Engineer: The target is the chromophore lyase CpcS/CpeS from Cyanobacteriota: MEIVNFFEKLAGRWFSQRTTHALSTQQSKAGKSDLEIEFLPPEADAVQQLYQQADTGSGLSAAEVPAPLCGLLIQQSSTIEGDSNPQVSTTLMVPLVPANADPYTGILLRSGTNEKSTYSLEEEVLTIVNDNKDVHSEERLWFVNDNLRMRTGTTELKSGANSGLRIASFCSEIRLGVKPPKVDS

The starting minibinder is: DEVVEFFLLLHFHFKTRVAPIQNEKERRGGVRQVLVVMKSHLKWAKRRGLSLKEAKKIVEKIIKDIKEVQGDLDEELLKEIEEVKKLL

Structure prediction before any mutation:
């Protein structure tokens, strides 16, 4: 319940401003995004489709298979400093029910990637972790109020020539689409 | 250490992306956002029982640098600064 409510609050139209920093090189870049996020119930076709493709139930009993909690369909249009061409993307995110042993942590499925993600929701802060052989990244997201949220994140590269490079990001997102009343009467 | 690293990163963000802003109104917006992030992360760290001992110096340095860059702070920014200080 608390987890689903948090994800539901992410829905809507948002203007997002993000800066990223590479500390060792003292480089920084800024980007802006327009986000349209739709909340989907777990039985929605798109959610079920992604869930089935992930094959999360292989080798488990029906009672042990984590089920989808909901879905977020995210449409994003982004412009990055130094690049005049907007980048457009659509991503579906599907958090799964947490395990009994850790009721605050679960699997987060995403369209367009096979990378494992985990989420945890503790004290109204959502943490998303990606950890594989090439990268470790963490992003924390929280609401300042219903119309303003913040994200902070770090990424450490674990392989290649840039092994050990740390990248940080700071992001603010403001809700859009609050319409003024059409009539004064 | 995790708290210390966060505030070192936030300090770097302030110095590279907020402090250089020429337009005073735009810079003020960035300053307010930094203070909001500081307040939120301090609350998060306290709820998790993490030590603020080492991070306190960095937080105070950020506040000092904000005052040097923004000059005369209005009542709203001063209130945000006091709220951050109360969490230390």
């Amino acid at each position: 319940m608390e987890i689903v409510n948090f994800f539901e609050k992410l829905a809507g139209r948002w203007f997002s401003q993000r800066t990223t920093h590479a500390l060792s090189t003292q480089q920084s870049k800024a980007g802006k995004s327009d986000l349209e996020i739709e909340f989907l119930p777990p039985e929605a076709d798109a959610v079920q489709q992604l869930y089935q493709q992930a094959d999360t139930g292989s080798g488990l009993s029906a009672a042990e298979v984590p089920a989808p909690l909901c879905g977020l369909l995210i449409q994003q249009s982004s412009t990055i400093e130094g690049d005049s061409n907007p980048q457009v993307s659509t991503t579906l995110m599907v958090p799964l029910v947490p395990a009994n042993a850790d009721p605050y942590t679960g699997i987060l499925l995403r369209s367009g990637t096979n990378e494992k993600s985990t989420y945890s929701l503790e004290e109204e802060v959502l943490t998303i972790v990606n950890d594989n052989k090439d990268v470790h990244s963490e992003e924390r997201l929280w609401f300042v109020n219903d119309n303003l949220r913040m994200r902070t994140g770090t990424t450490e590269l674990k392989s290649g020539a840039n092994s050990g490079l740390r990248i940080a990001s700071f992001c603010s997102e403001i809700r859009l689409g609050v319409k003024p009343p059409k009539v004064d009467s | 250490d995790e708290v210390v690293e966060f505030f070192l990163l936030l300090h770097f963000h302030f110095k590279t992306r907020v402090a250089p802003i020429q337009n005073e109104k735009e810079r003020r917006g960035g300053v307010r956002q930094v203070l909001v992030v500081m307040k939120s992360h301090l609350k998060w760290a306290k709820r998790r029982g993490l030590s603020l001992k080492e991070a306190k110096k960095i937080v105070e340095k950020i506040i000092k640098d904000i005052k040097e860059v923004q000059g005369d702070l209005d009542e709203e920014l001063l209130k945000e600064i006091e709220e951050v200080k109360k969490l230390l």

Analyst: All structures here are computer models, and the effects on binding are predicted from them rather than measured.

Engineer: What happens with Arg17→Met, in the binder's first helix?

Analyst: It underperforms the starting design in silico. Arg17 lies against the target's Thr19, Ser28 and Lys29, hydrogen-bonds to Ser28 and forms a salt bridge with Glu81. Methionine has no charge and cannot donate those bonds, which may explain the drop, but this candidate has no reliable pose to inspect.

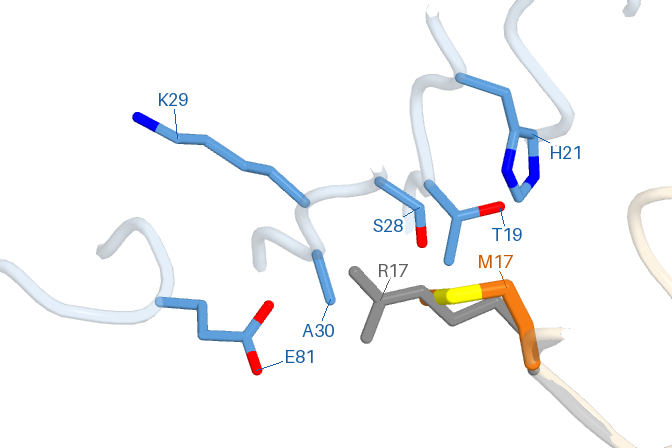
Arg17→Met laid onto the starting pose, with the old side chain gray, the new one orange and target residues, including Thr19, Ser28 and Glu81, blue. Dashes in these pictures mark polar contacts in a single prediction; the text follows the consensus of the predictions, so the two can differ.

Engineer: And a polar residue there, Arg17→Asn?

Analyst: Predicted affinity falls. Asparagine can form hydrogen bonds, but it is neutral and much shorter, so it probably cannot link the target's Ser28 and Glu81 as arginine does. Its actual placement is uncertain.

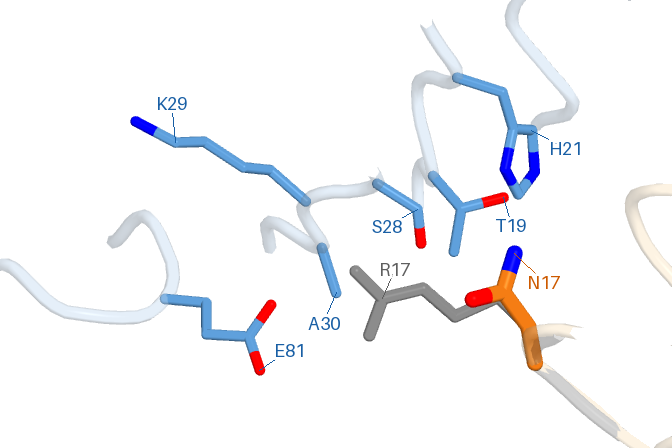
Arg17→Asn overlaid on the starting pose, near target residues Thr19, Ser28 and Glu81.

Engineer: In the second helix, what does Gln33→Thr do?

Analyst: It is predicted to destabilize the complex. Gln33 hydrogen-bonds to Ser172 on a target strand, and the shorter, branched threonine may not reach that far. The modelled complex is too uncertain to confirm this.

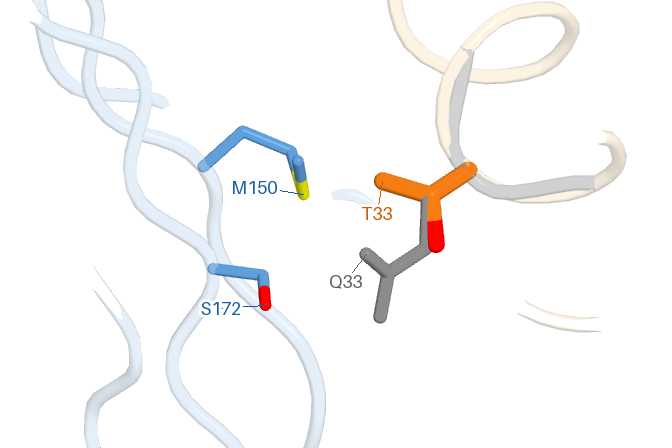
Gln33→Thr placed on the starting pose, beside target residues Met150 and Ser172.

Engineer: How does Arg17→His fare?

Analyst: This candidate underperforms in silico. No dependable binding arrangement emerges, so I can only reason from chemistry: histidine is shorter than arginine and mostly uncharged, making it an unlikely salt-bridge partner for the target's Glu81.

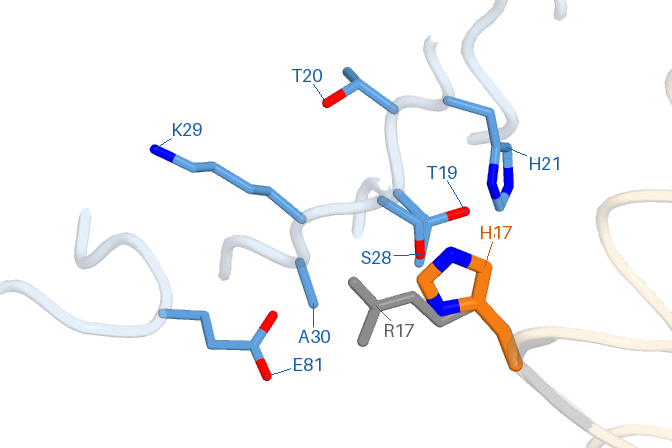
Arg17→His superimposed on the starting pose, with target residues Thr19, His21, Ser28 and Glu81.

Engineer: What about Phe12→Leu, in the first helix?

Analyst: Predicted affinity falls. The Phe12 ring rests against the target's His21, Leu23 and Gln26. Leucine is still hydrophobic, but it lacks the broad, flat face that plausibly suits this patch. Where it would settle is unresolved.

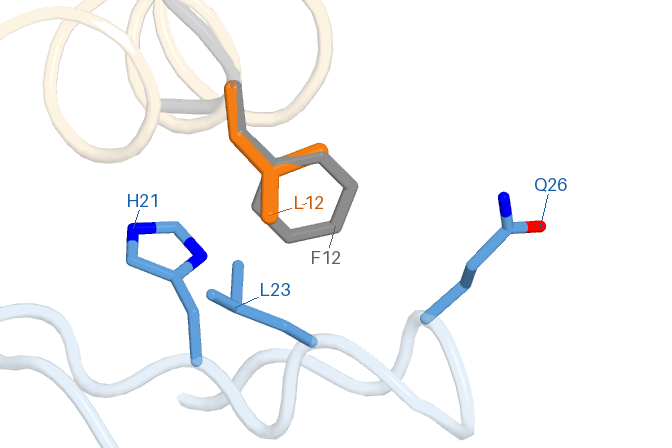
Phe12→Leu laid onto the starting pose, by target residues His21, Leu23 and Gln26.

Engineer: And Trp44→Thr, in the second helix?

Analyst: The mutation is predicted to destabilize the complex. Trp44 covers the target's Val125 and Arg140, and a residue as small as threonine would probably leave much of that surface bare. That is an inference, since the candidate's pose cannot be trusted.

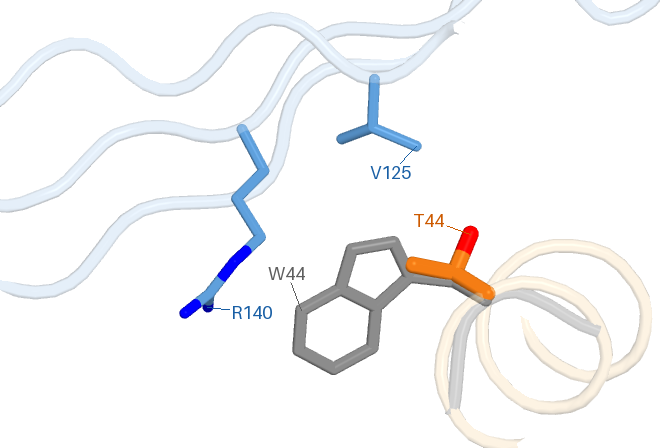
Trp44→Thr overlaid on the starting pose, with target residues Val125 and Arg140.

Engineer: What comes of Gln33→Lys?

Analyst: It underperforms in silico, so the starting sequence remains the working design. The neutral amide that bonds to the target's Ser172 gives way to a positive charge, which may be unwelcome near hydrophobic target residues such as Leu148. There is no reliable geometry to check that against.

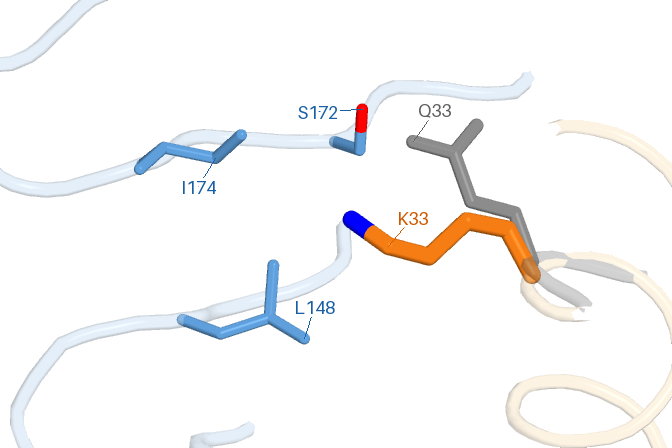
Gln33→Lys placed on the starting pose, among target residues Leu148, Ser172 and Ile174.

Engineer: And Gln33→Phe?

Analyst: Predicted affinity rises sharply, and this becomes the working design. The hydrogen bond to the target's Ser172 goes, but the ring spreads across Met150, Phe170, Cys171 and Ser172. The binder's Val36 also gains contact with the target's Met150, while its Arg17 loses some packing on the target's Ser28 and Lys29. Covering this largely nonpolar stretch of sheet appears to be worth much more than the polar bond it replaces.

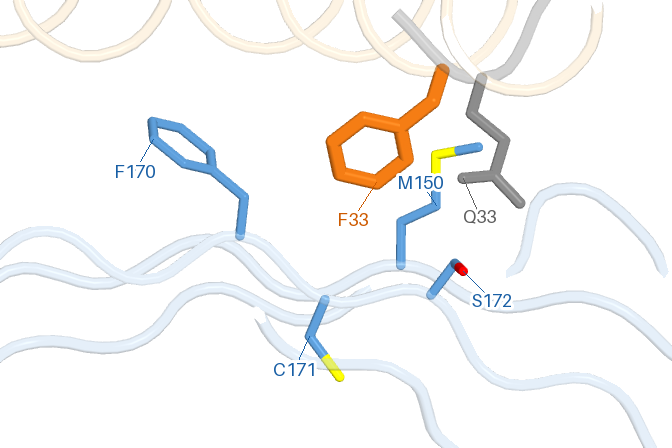
Gln33→Phe with target residues Met150, Phe170, Cys171 and Ser172.

Engineer: From that design, what does Phe33→Leu give?

Analyst: It underperforms by a wide margin in silico. Leucine only grazes the target's Leu148, Met150 and Ser172 and no longer meets Phe170 or Cys171. The binder's Val36 also loses the target's Met150. Being hydrophobic seems insufficient here without the size and shape of the ring.

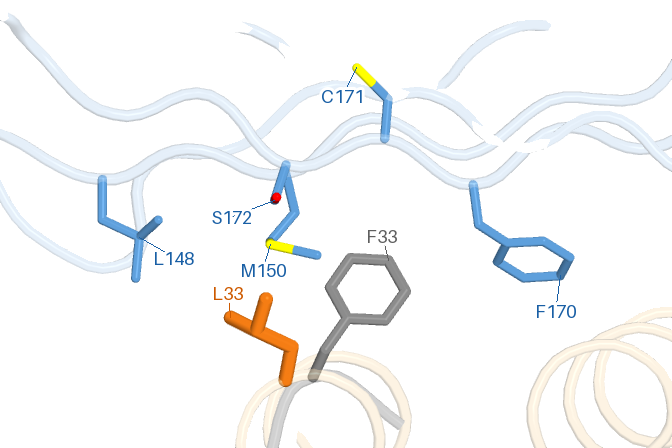
Phe33→Leu with target residues Leu148, Met150, Phe170 and Ser172.

Engineer: Further along the second helix, how does Ser40→Gln do?

Analyst: It is predicted to stabilize the complex, and Gln40 joins Phe33 in the working design. Serine touches the target's Trp142 and hydrogen-bonds to Arg140, whereas glutamine keeps only the Trp142 contact. The longer side chain might lie more snugly along the indole ring, but the contacts alone do not explain the gain.

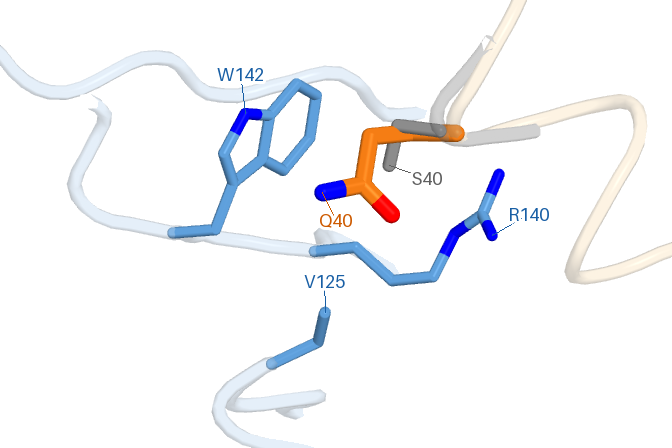
Ser40→Gln beside target residues Val125, Arg140 and Trp142.

Engineer: What about Gln40→Trp?

Analyst: Predicted affinity falls steeply. Tryptophan meets the target's Trp142, as glutamine does. The binder's Glu2 even gains a salt bridge to the target's Arg140, and its Arg17 regains packing on the target's Ser28. None of that accounts for the loss, though so bulky and rigid a side chain may be hard to accommodate here.

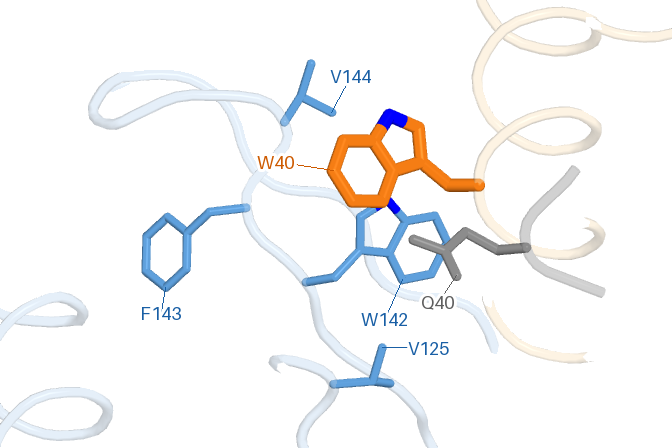
Gln40→Trp near target residues Val125, Trp142 and Val144.

Engineer: How does Phe33→Met compare with the working design?

Analyst: It is predicted to destabilize the complex greatly. Methionine still reaches the target's Met150, Phe170 and Cys171, losing only Ser172, a modest change for so large an effect. A slim, flexible chain probably fills the site less completely than a flat ring, which would also fit the leucine result.

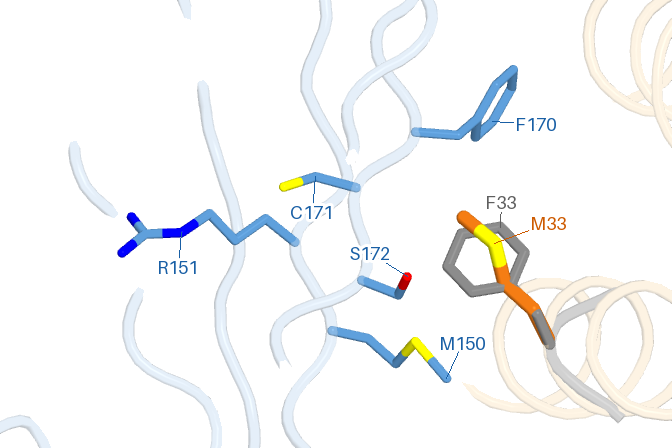
Phe33→Met with target residues Met150, Phe170 and Cys171.

Engineer: What is the effect of Trp44→Val?

Analyst: The candidate underperforms in silico. Both side chains touch the target's Arg140, but valine offers less surface and no aromatic face for its charged end. Elsewhere, the binder's His41 gains a hydrogen bond to the target's Thr152, while the binder's Arg48 comes close to the target's Arg140, a potentially repulsive pairing.

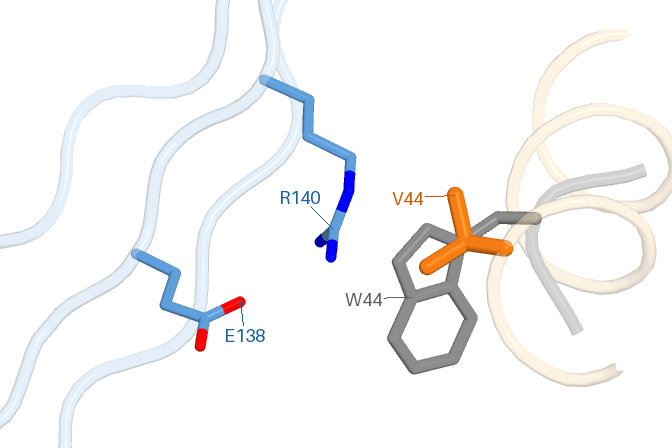
Trp44→Val beside target residues Glu138 and Arg140.

Engineer: And Trp44→Gln?

Analyst: Predicted affinity is essentially unchanged, and the working design keeps Trp44. Glutamine lies against the target's Arg140 and also hydrogen-bonds to it, perhaps making up for the missing ring. The changes at the binder's His41 and Arg48 recur here, so they are unlikely to explain valine's result by themselves.

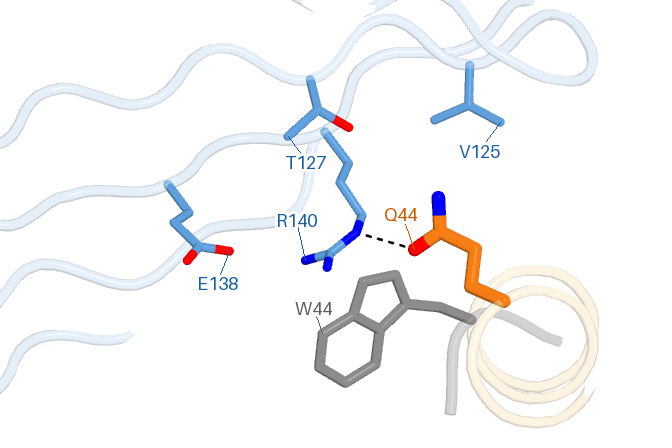
Trp44→Gln with target residues Val125, Thr127, Glu138 and Arg140.

Engineer: Back in the first helix, what does Arg17→Tyr do?

Analyst: It performs about level with the working design in silico, so Arg17 stays. Arginine here touches the target's Thr19, hydrogen-bonds to Ser28 and pairs with Glu81. Tyrosine lies across the target's Thr19, His21, Ser28 and Ala30, with hydrogen bonds to Ser28, Glu81 and the backbone of Lys29 and Ala30. The binder's Leu8, Leu9 and His13 also gain contacts with the target's Leu23, Phe170 and Thr19, respectively. All of this may merely offset the lost salt bridge.

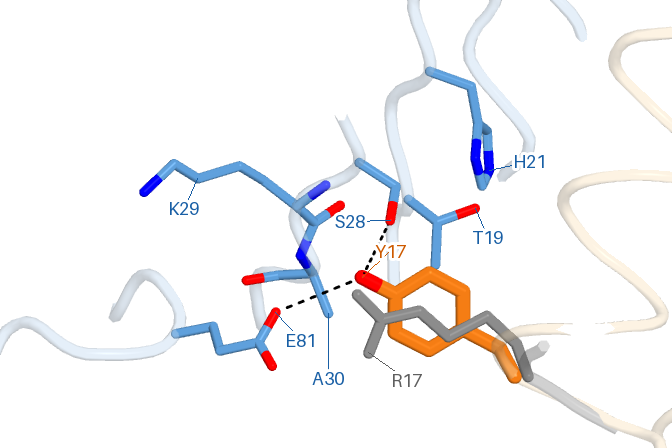
Arg17→Tyr among target residues Thr19, His21, Ser28, Lys29, Ala30 and Glu81.

Engineer: What happens with Arg32→Phe, in the second helix?

Analyst: It outperforms the working design in silico and is carried forward. Arginine only brushes the target's Val144, Asn145 and Leu148, whereas phenylalanine settles against Val144 and Met150. The likely benefit is that a loosely engaged charge gives way to a ring that extends the hydrophobic contact beside the binder's Phe33.

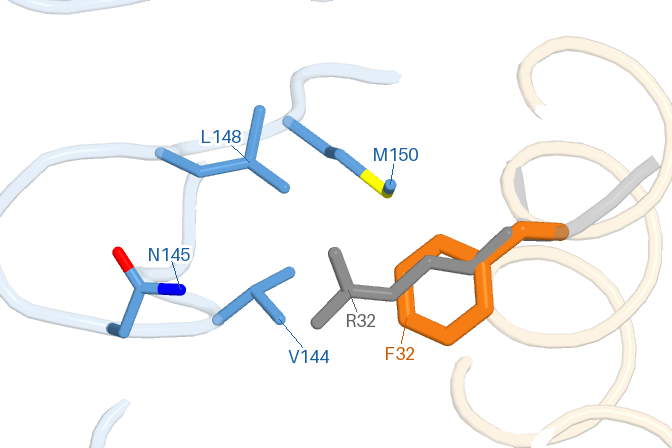
Arg32→Phe with target residues Val144, Asn145, Leu148 and Met150.

Engineer: Which design comes out best overall?

Analyst: The one carrying Arg32→Phe, Gln33→Phe and Ser40→Gln. It far outperforms the start in silico, and its interface is modelled with confidence. Its sequence is: DEVVEFFLLLHFHFKTRVAPIQNEKERRGGVFFVLVVMKQHLKWAKRRGLSLKEAKKIVEKIIKDIKEVQGDLDEELLKEIEEVKKLL

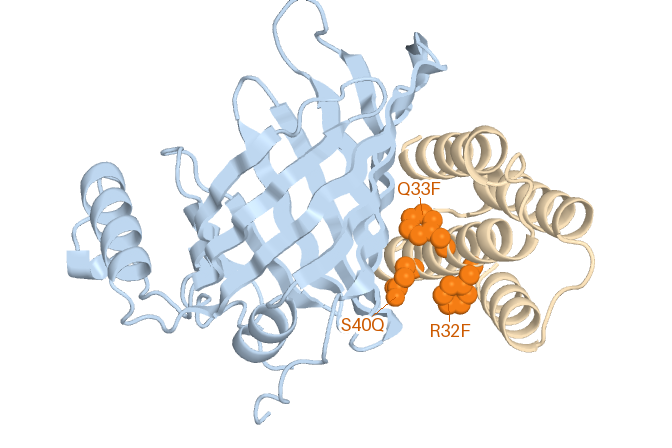
The whole final complex, with the target pale blue, the binder pale orange and the side chains changed by Arg32→Phe, Gln33→Phe and Ser40→Gln as orange spheres.

Engineer: So what does this target want from a binder?

Analyst: Above all, the predictions favor aromatic cover for its hydrophobic strands. The binder's Phe33 lies over the target's Met150 and Phe170, and its Phe32 reaches the target's Val144. Nearby, the binder's Val36 and Val37 meet the target's Trp142, as does binder position 40, where glutamine is preferred to serine.

From the first helix, Phe6, Leu10 and His13 also close around the target's Phe170, while the binder's Leu9 and Phe12 rest on the target's His21. Binder position 17 seems to need a long side chain with a polar tip that reaches the target's Ser28 and Glu81, either arginine or tyrosine. Position 44 accepts tryptophan or glutamine against the target's Arg140. Salt bridges join the binder's Glu5 to the target's Arg166, and its Arg47 and Arg48 to the target's Glu122, although no candidate tests their worth.

The predictions argue most strongly against leucine or methionine at binder position 33 and tryptophan at 40. They also disfavor valine at 44 and, with less structural evidence, threonine at 44, threonine or lysine at 33, leucine at 12, and methionine, asparagine or histidine at 17.